# Tuning a nanobody against XisI

The target is the bacterial XisI protein.

Target sequence: MDTLTNYRQIIEKILKEYAALPYAYGELERELIIDKSENSYLLLTIGWENKQRVHGCLIHIDIINNQVWIQRDGTEDGITNELVNAGIPKNQIVLAFHPVNVRKHTEYAIGV

Starting nanobody (VHH), numbered sequentially along the chain: QVQLQESGGGLVQPGGSLRLSCAASGFTVSDVYLSWVRQAPGEGREWVSSIFGFTGKKFYAKSVKGRFTIARDNVKNTLYLLMDSLKSDDTAVYYCAKGDFVDSGYEWSWGQGTQVTVSS

Predicted structure:
Amino acid sequence: MDTLTNYRQIIEKILKEYAALPYAYGELERELIIDKSENSYLLLTIGWENKQRVHGCLIHIDIINNQVWIQRDGTEDGITNELVNAGIPKNQIVLAFHPVNVRKHTEYAIGV
Amino acid sequence: QVQLQESGGGLVQPGGSLRLSCAASGFTVSDVYLSWVRQAPGEGREWVSSIFGFTGKKFYAKSVKGRFTIARDNVKNTLYLLMDSLKSDDTAVYYCAKGDFVDSGYEWSWGQGTQVTVSS
Repeated sequence: MDTLTNYRQIIEKILKEYAALPYAYGELERELIIDKSENSYLLLTIGWENKQRVHGCLIHIDIINNQVWIQRDGTEDGITNELVNAGIPKNQIVLAFHPVNVRKHTEYAIGV
Repeated sequence: QVQLQESGGGLVQPGGSLRLSCAASGFTVSDVYLSWVRQAPGEGREWVSSIFGFTGKKFYAKSVKGRFTIARDNVKNTLYLLMDSLKSDDTAVYYCAKGDFVDSGYEWSWGQGTQVTVSS
């Protein structure tokens, strides 16, 4: 199994588990969307809360230039450590929600 | 054949503690998405806690966070729920559940439940 196939499997397994969490009280649900090229992974929260429409992205991960780009992470504790513990090296993860000048000061990749 | 057997329920005073057990057979608990759910008389089921199969990360409902702890024991093939600082509102039948991802959703296999009663 090549490296990118392994990364894709790790990302999908983790996001599927988050999708099953009943965070929602009442009328909220999670929807996992994976593009046909398997390079974009979106976990959405969809529904209603106190008569207000809820539609938002909890987690957005892309595979760009053979790296794992975390575009959005709305989880309470952060998803980055779960990806690392599952076997994605820190130097292959881009914290894309930070500007480049912040990324330079981490163990994570800067992005190419 | 997947089977889940809950035990450890009982009558306890407010502020007391209990440990619920869910003995699993037909699968190993080590890499399985597992949950505790409770149902009070005349009410729907309320999610209590989950432990992820792949990552092992633990999650708790707001009503029990800080008081309840989910854990699994791979040697005994058992899921636990450690309940501290129990309140009358915790009175319910507690079920453990095993999650299986099928298509784009999860299917849940349930135990038969164990009664927890917190008397005022």

Every structure and every effect on binding described here comes from computation, and none has been measured.

## 1. Y106H

With Y106H in CDR3, the modelled interaction gets stronger than in the starting nanobody. Both rings rest against the target's A20, so the visible differences lie elsewhere: binder F101 picks up target E17 and A20, while binder T55 loses its hydrogen bond and packing with target E82. The smaller ring may let CDR3 settle closer to the target helix. This design becomes the template, the running best on which further substitutions are made.

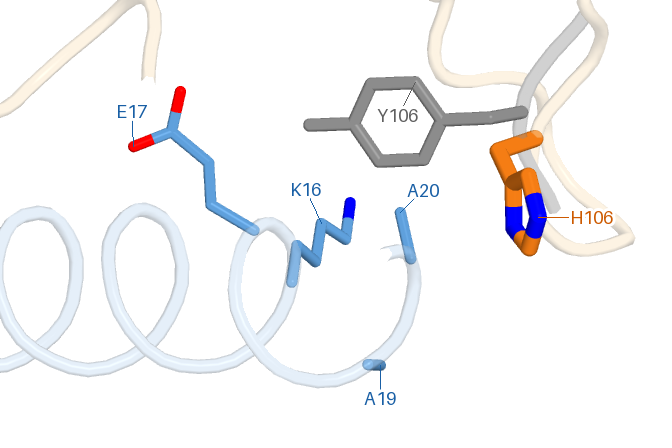
Y106H is shown with the old side chain in gray, the new one in orange, and target K16, E17, A19 and A20 in blue. Only one of the repeated predictions is pictured each time, with dashes for its possible hydrogen bonds; only those that persist from model to model count as bonds in the text.

## 2. V102I

V102I, also in CDR3, leaves the modelled interaction about the same. Neither valine nor isoleucine keeps in contact with the target, so the extra carbon presumably has nothing to bury itself against. The template keeps V102.

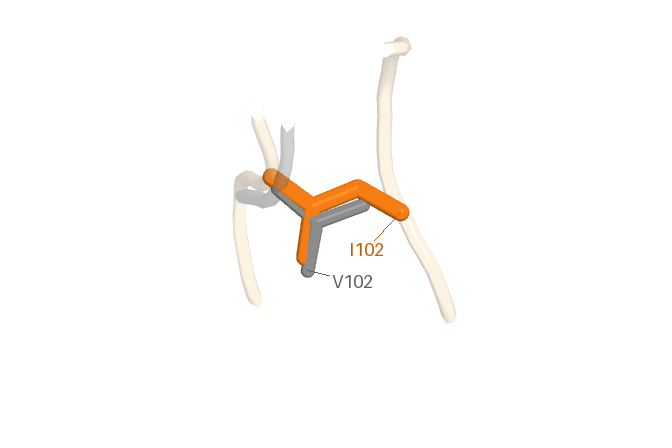
V102I is shown with no target residue near enough to draw.

## 3. S50W, F54L and F59Y

Combining S50W, F54L and F59Y in CDR2 makes the modelled interaction much weaker. In the template, S50 just grazes target L21 and P22, F54 nestles among target I10, K13, I14 and A86, and F59 lies against target Y18 and L21.

The variant cannot be placed reliably on the target, so there are no new contacts to compare. Tryptophan could be too bulky, leucine could underfill the F54 site, or the added hydroxyl could be awkward to bury. None of the three is kept.

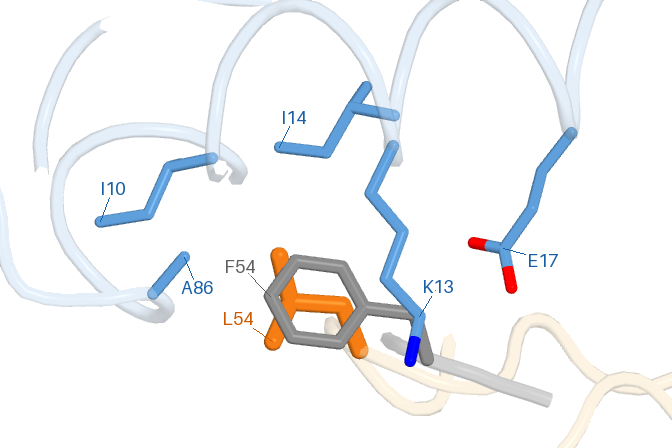
F54L is shown with target I10, K13, I14, E17 and A86.

## 4. Y33H

The modelled interaction gets much weaker when Y33H is made alone in CDR1. The template's Y33 leans on target E17 and A20 and hydrogen-bonds to the backbone of target E17 and L21. Histidine is shorter and probably cannot span the same distance, although the prediction gives no dependable binding geometry to check. The template is unchanged.

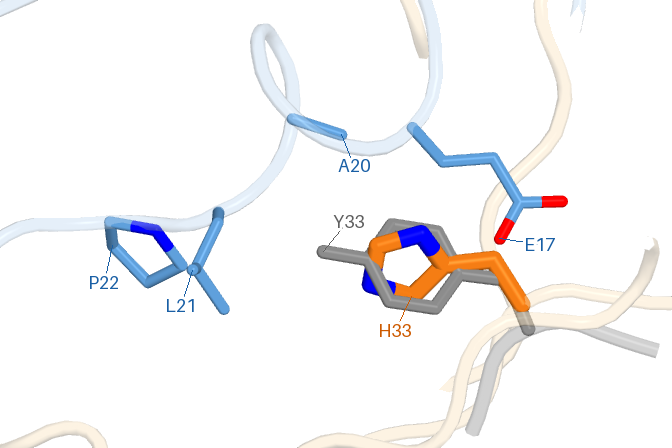
Y33H is shown with target E17, A20, L21 and P22.

## 5. Y33H, V102Y and H106F

Y33H together with V102Y and H106F gives a weaker modelled interaction than the template. Binder H33 touches and hydrogen-bonds to target E17, but lacks tyrosine's bonds to the target backbone and its contact with A20. In CDR3, Y102 only brushes target K16, and F106 sits against target A20 as histidine does.

The drop is smaller than with Y33H alone, which suggests that the cost of H33 depends on CDR3. The design is set aside.

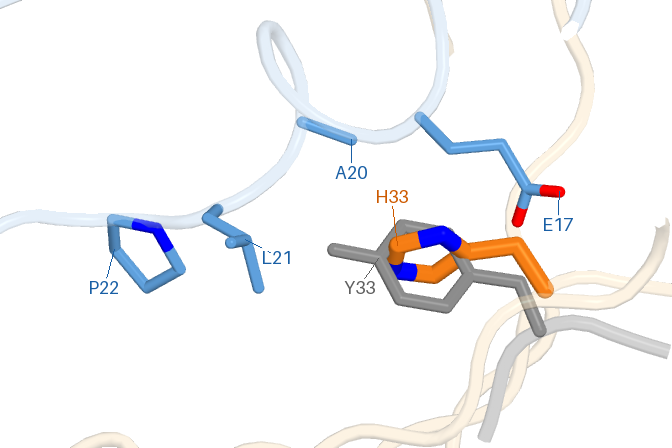
The Y33H substitution of this design appears beside target E17, A20, L21 and P22.

## 6. K58I, D103G and S104T

K58I in CDR2, with D103G and S104T in CDR3, makes the modelled interaction stronger. None of the original residues holds a lasting contact with the target. Afterwards, the backbone of G103 hydrogen-bonds to target K16, T104 lightly touches the same lysine, and I58 stays out of the interface.

Glycine allows backbone angles that other residues disfavor, so it may let the loop turn toward K16. That is plausible, but the design does not separate the three effects. All three enter the template.

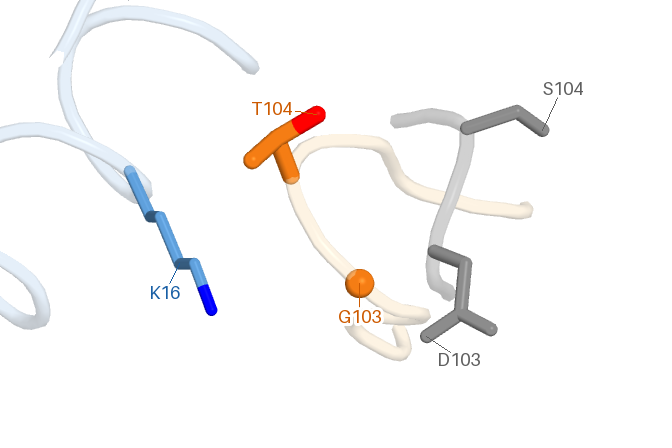
D103G and S104T are shown with target K16.

## 7. Y33H and G99A

On this template, Y33H paired with G99A in CDR3 yields a stronger modelled interaction. H33 trades tyrosine's hydrogen bonds to the target backbone for one to target E17, while staying against both E17 and A20. A99 has no persistent target contact, but binder W108 now reaches target A20.

Alanine may steady CDR3 in a shape that suits the smaller residue at 33. However, the template has also gained K58I, D103G and S104T since the earlier Y33H designs, so G99A cannot take sole credit. A substitution that is costly alone can still belong to a favorable combination, and both are carried forward.

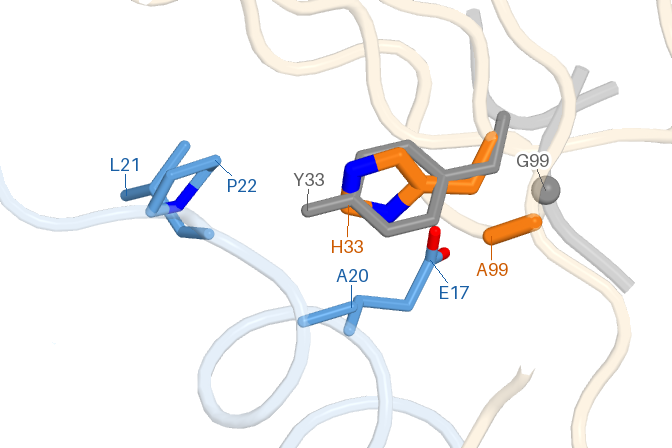
Y33H and G99A are shown with target E17, A20, L21 and P22.

## 8. G53R and W108M

A much weaker modelled interaction follows from G53R in CDR2 and W108M in CDR3. R53 retains glycine's backbone hydrogen bond to target E17, but its positive side chain forms no salt bridge with that glutamate. M108 loses the contact tryptophan makes with target A20. The cost could come from that loss, from strain on replacing a loop glycine, or from both. Neither is kept.

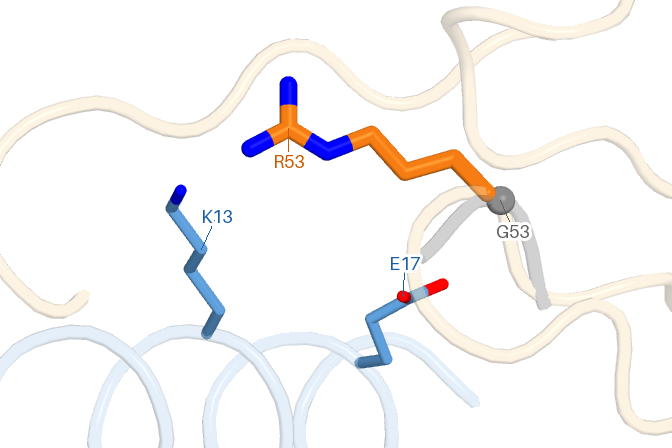
G53R is shown with target K13 and E17.

## 9. S30G

S30G in CDR1 makes no appreciable difference to the modelled interaction. The position does not engage the target with either residue, and any added flexibility appears to matter little. S30 stays in the template.

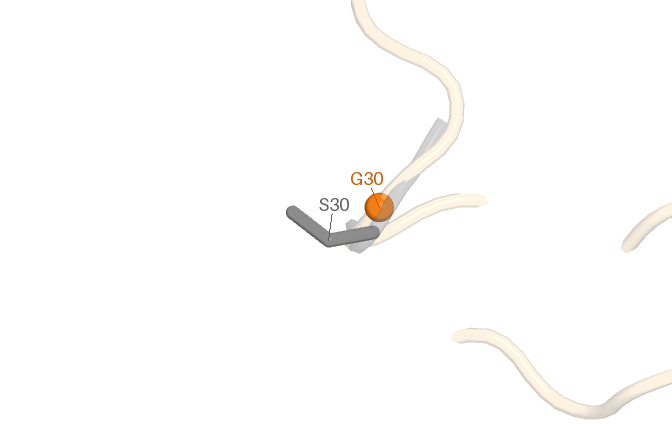
S30G is shown without target residues, as none lies close enough.

## 10. F52V and W108M

When F52V in CDR2 accompanies W108M, the modelled interaction gets weaker. The F52 ring spans target E17, Y18 and L21, whereas valine reaches only E17. M108 again gives up target A20. Binder H33 also loses its hydrogen bond to target E17, and framework W47 loses target L21.

Shrinking two aromatic residues seems to loosen their neighbors too, though the share of each is unclear. The template stands.

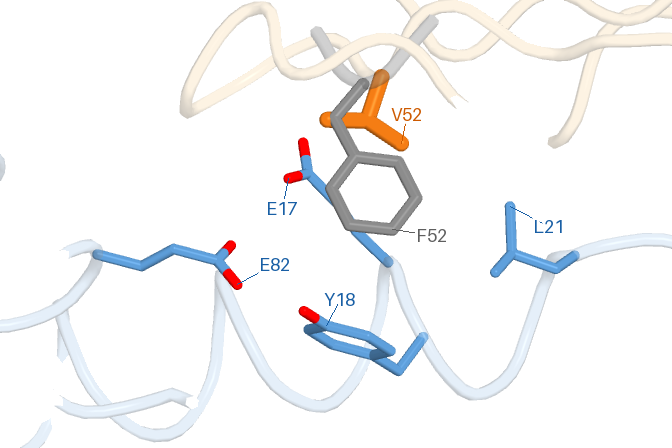
F52V is shown with target E17, Y18, L21 and E82.

## 11. F52V and T55D

Pairing F52V with T55D leaves the modelled interaction much weaker. V52 again reaches only target E17. T55 rests against target I14, while its replacement puts a negative charge near target E82. Binder H33 gains target L21, but binder W47, K57 and W108 lose their packing with target L21, D77 and A20, respectively.

Repulsion between the two carboxylates probably adds to the cost of removing the ring. Both substitutions are dropped.

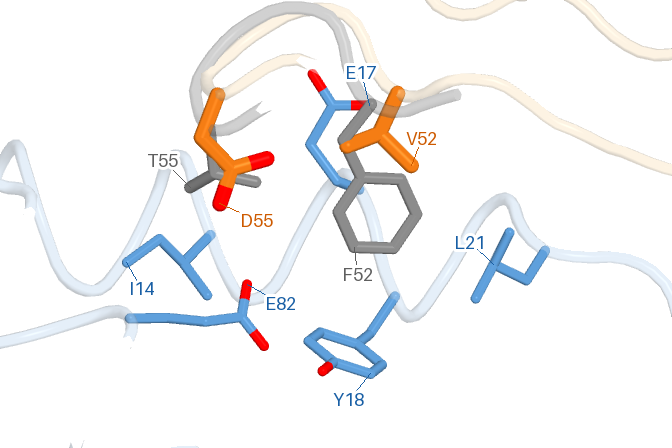
F52V and T55D are shown with target I14, E17, Y18, L21 and E82.

## 12. T28S

The modelled interaction holds roughly steady with T28S. This CDR1 position has no stable contact with the target before or after, so losing a methyl group would be expected to do little. The template retains T28.

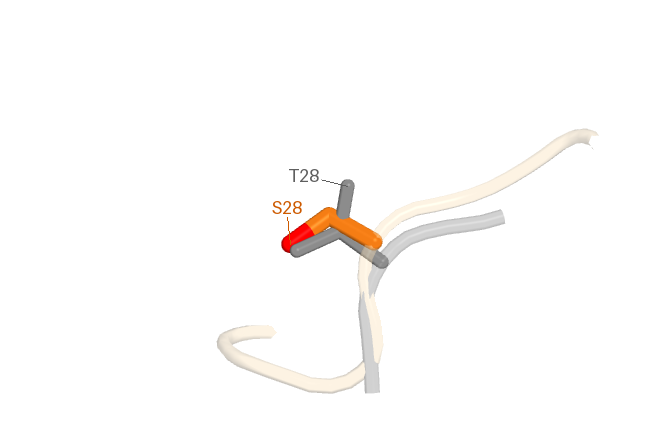
T28S is shown with no target residue within drawing range.

## 13. F52N and T104Q

F52N and T104Q together make the modelled interaction much weaker. Like valine, N52 keeps target E17 but loses Y18 and L21. In the current template, T104 lies against the target's strand residues L32 and I34, and glutamine keeps only I34. Binder T55 also parts from target I14.

Both substitutions bring polar amides to largely hydrophobic surfaces, which is likely a poor match. The template stays as it is.

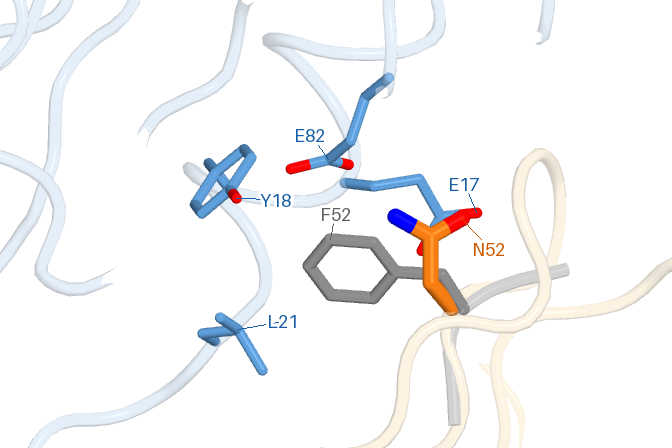
F52N is shown with target E17, Y18, L21 and E82.

## 14. G53A and G103S

With G53A and G103S, the modelled interaction becomes much weaker. The contacts do not explain this, since the backbone hydrogen bonds from position 53 to target E17 and from 103 to target K16 both survive. One or both loops may need a conformation that comes easily only to glycine. Both glycines remain in the template.

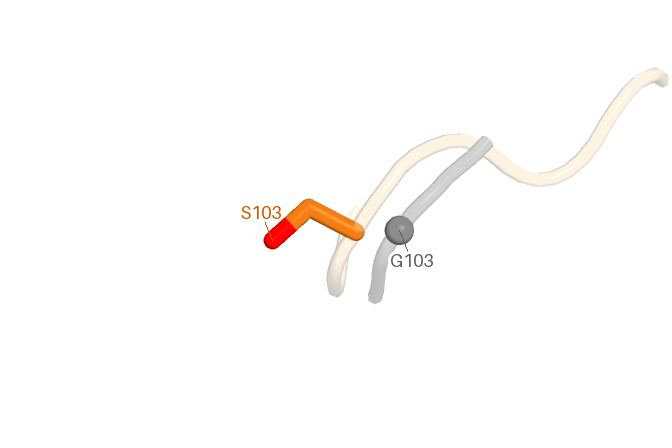
G103S is shown with no target residue close enough to include.

## 15. F54Y and T104I

F54Y plus T104I leaves the modelled interaction essentially level. Y54 keeps target K13, I14 and A86 and the backbone hydrogen bond to target E17, while exchanging contact with I10 for packing against E17. I104 holds target L32 but not I34.

Keeping an aromatic ring at 54 and a β-branched residue at 104 seems tolerable, although opposing effects could be cancelling. Neither substitution is adopted.

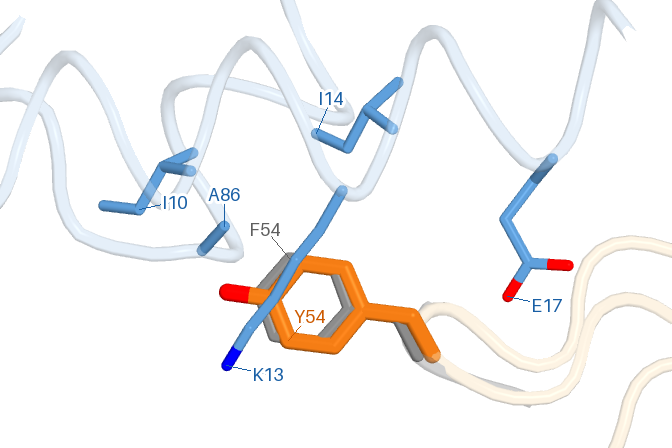
F54Y is shown with target I10, K13, I14, E17 and A86.

## 16. S50P, F52Y and F101M

The combination of S50P, F52Y and F101M produces a much weaker modelled interaction. In the template, S50 skims target L21 and P22, F52 covers target E17, Y18 and L21, and F101 lies across target K16, E17 and A20.

No trustworthy complex emerges for the variant, so any explanation is tentative. Proline could distort the start of CDR2, the tyrosine hydroxyl could lack a partner, and methionine could be a poor stand-in for a flat ring. The design is discarded.

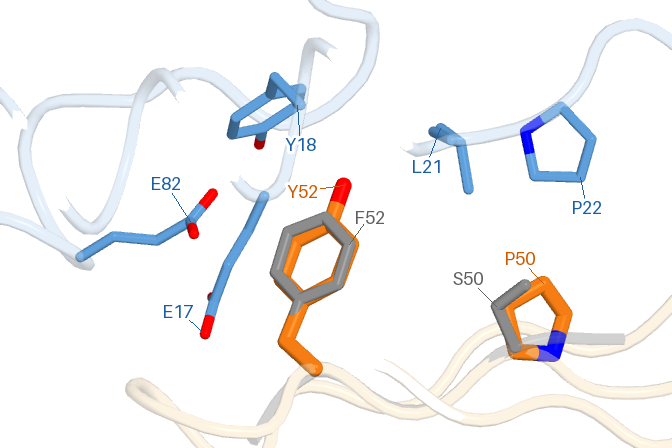
F52Y and S50P are shown with target E17, Y18, L21, P22 and E82.

## The resulting nanobody

The best overall is design 7, which carries Y33H, K58I, G99A, D103G, S104T and Y106H. Its modelled interaction is much stronger than that of the starting nanobody, and its interface is predicted with confidence.

Final sequence: QVQLQESGGGLVQPGGSLRLSCAASGFTVSDVHLSWVRQAPGEGREWVSSIFGFTGKIFYAKSVKGRFTIARDNVKNTLYLLMDSLKSDDTAVYYCAKADFVGTGHEWSWGQGTQVTVSS

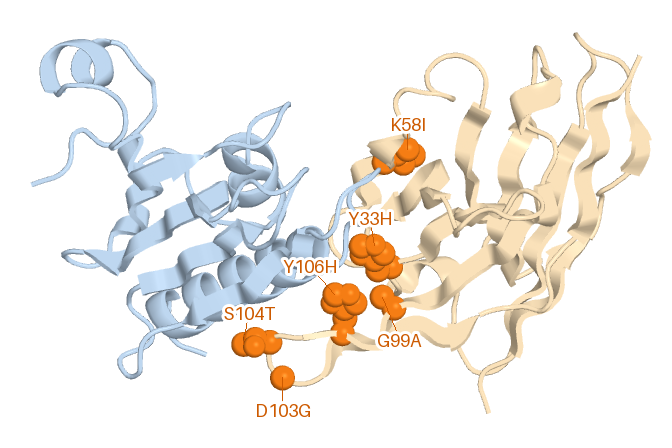
The whole final complex is shown with the target in pale blue, the binder in pale orange, and side chains that differ from the start as orange spheres.

## What XisI wants from a binder

The predictions favor aromatic coverage of the target helix from I10 to A20 and the adjoining L21 and P22. Binder F54 occupies the site around target I14 and A86, F52 and F59 cover target Y18 and L21, and W47 meets target L21 and P22. Binder H33, F101, H106 and W108 gather around target A20, whose small side chain probably lets rings approach closely.

The favored polar contacts run from binder H33 and the backbone of G53 and F54 to target E17, from the G103 backbone to target K16, and from K57 to target D77 as a salt bridge. Binder T104 extends the interface to target L32 and I34. Histidine at 33 is favored only alongside A99 and the other retained substitutions, and tyrosine does better in the earlier template. Conservative changes at binder positions 28, 30 and 102 offer little.

The evidence on what to avoid comes mostly from combined substitutions. With that caveat, the predictions favor keeping phenylalanine at binder positions 52 and 101, tryptophan at 108, serine at 50 and glycine at 53 and 103. They disfavor a small or polar residue at 52, and a negative charge at 55 beside the target's E82.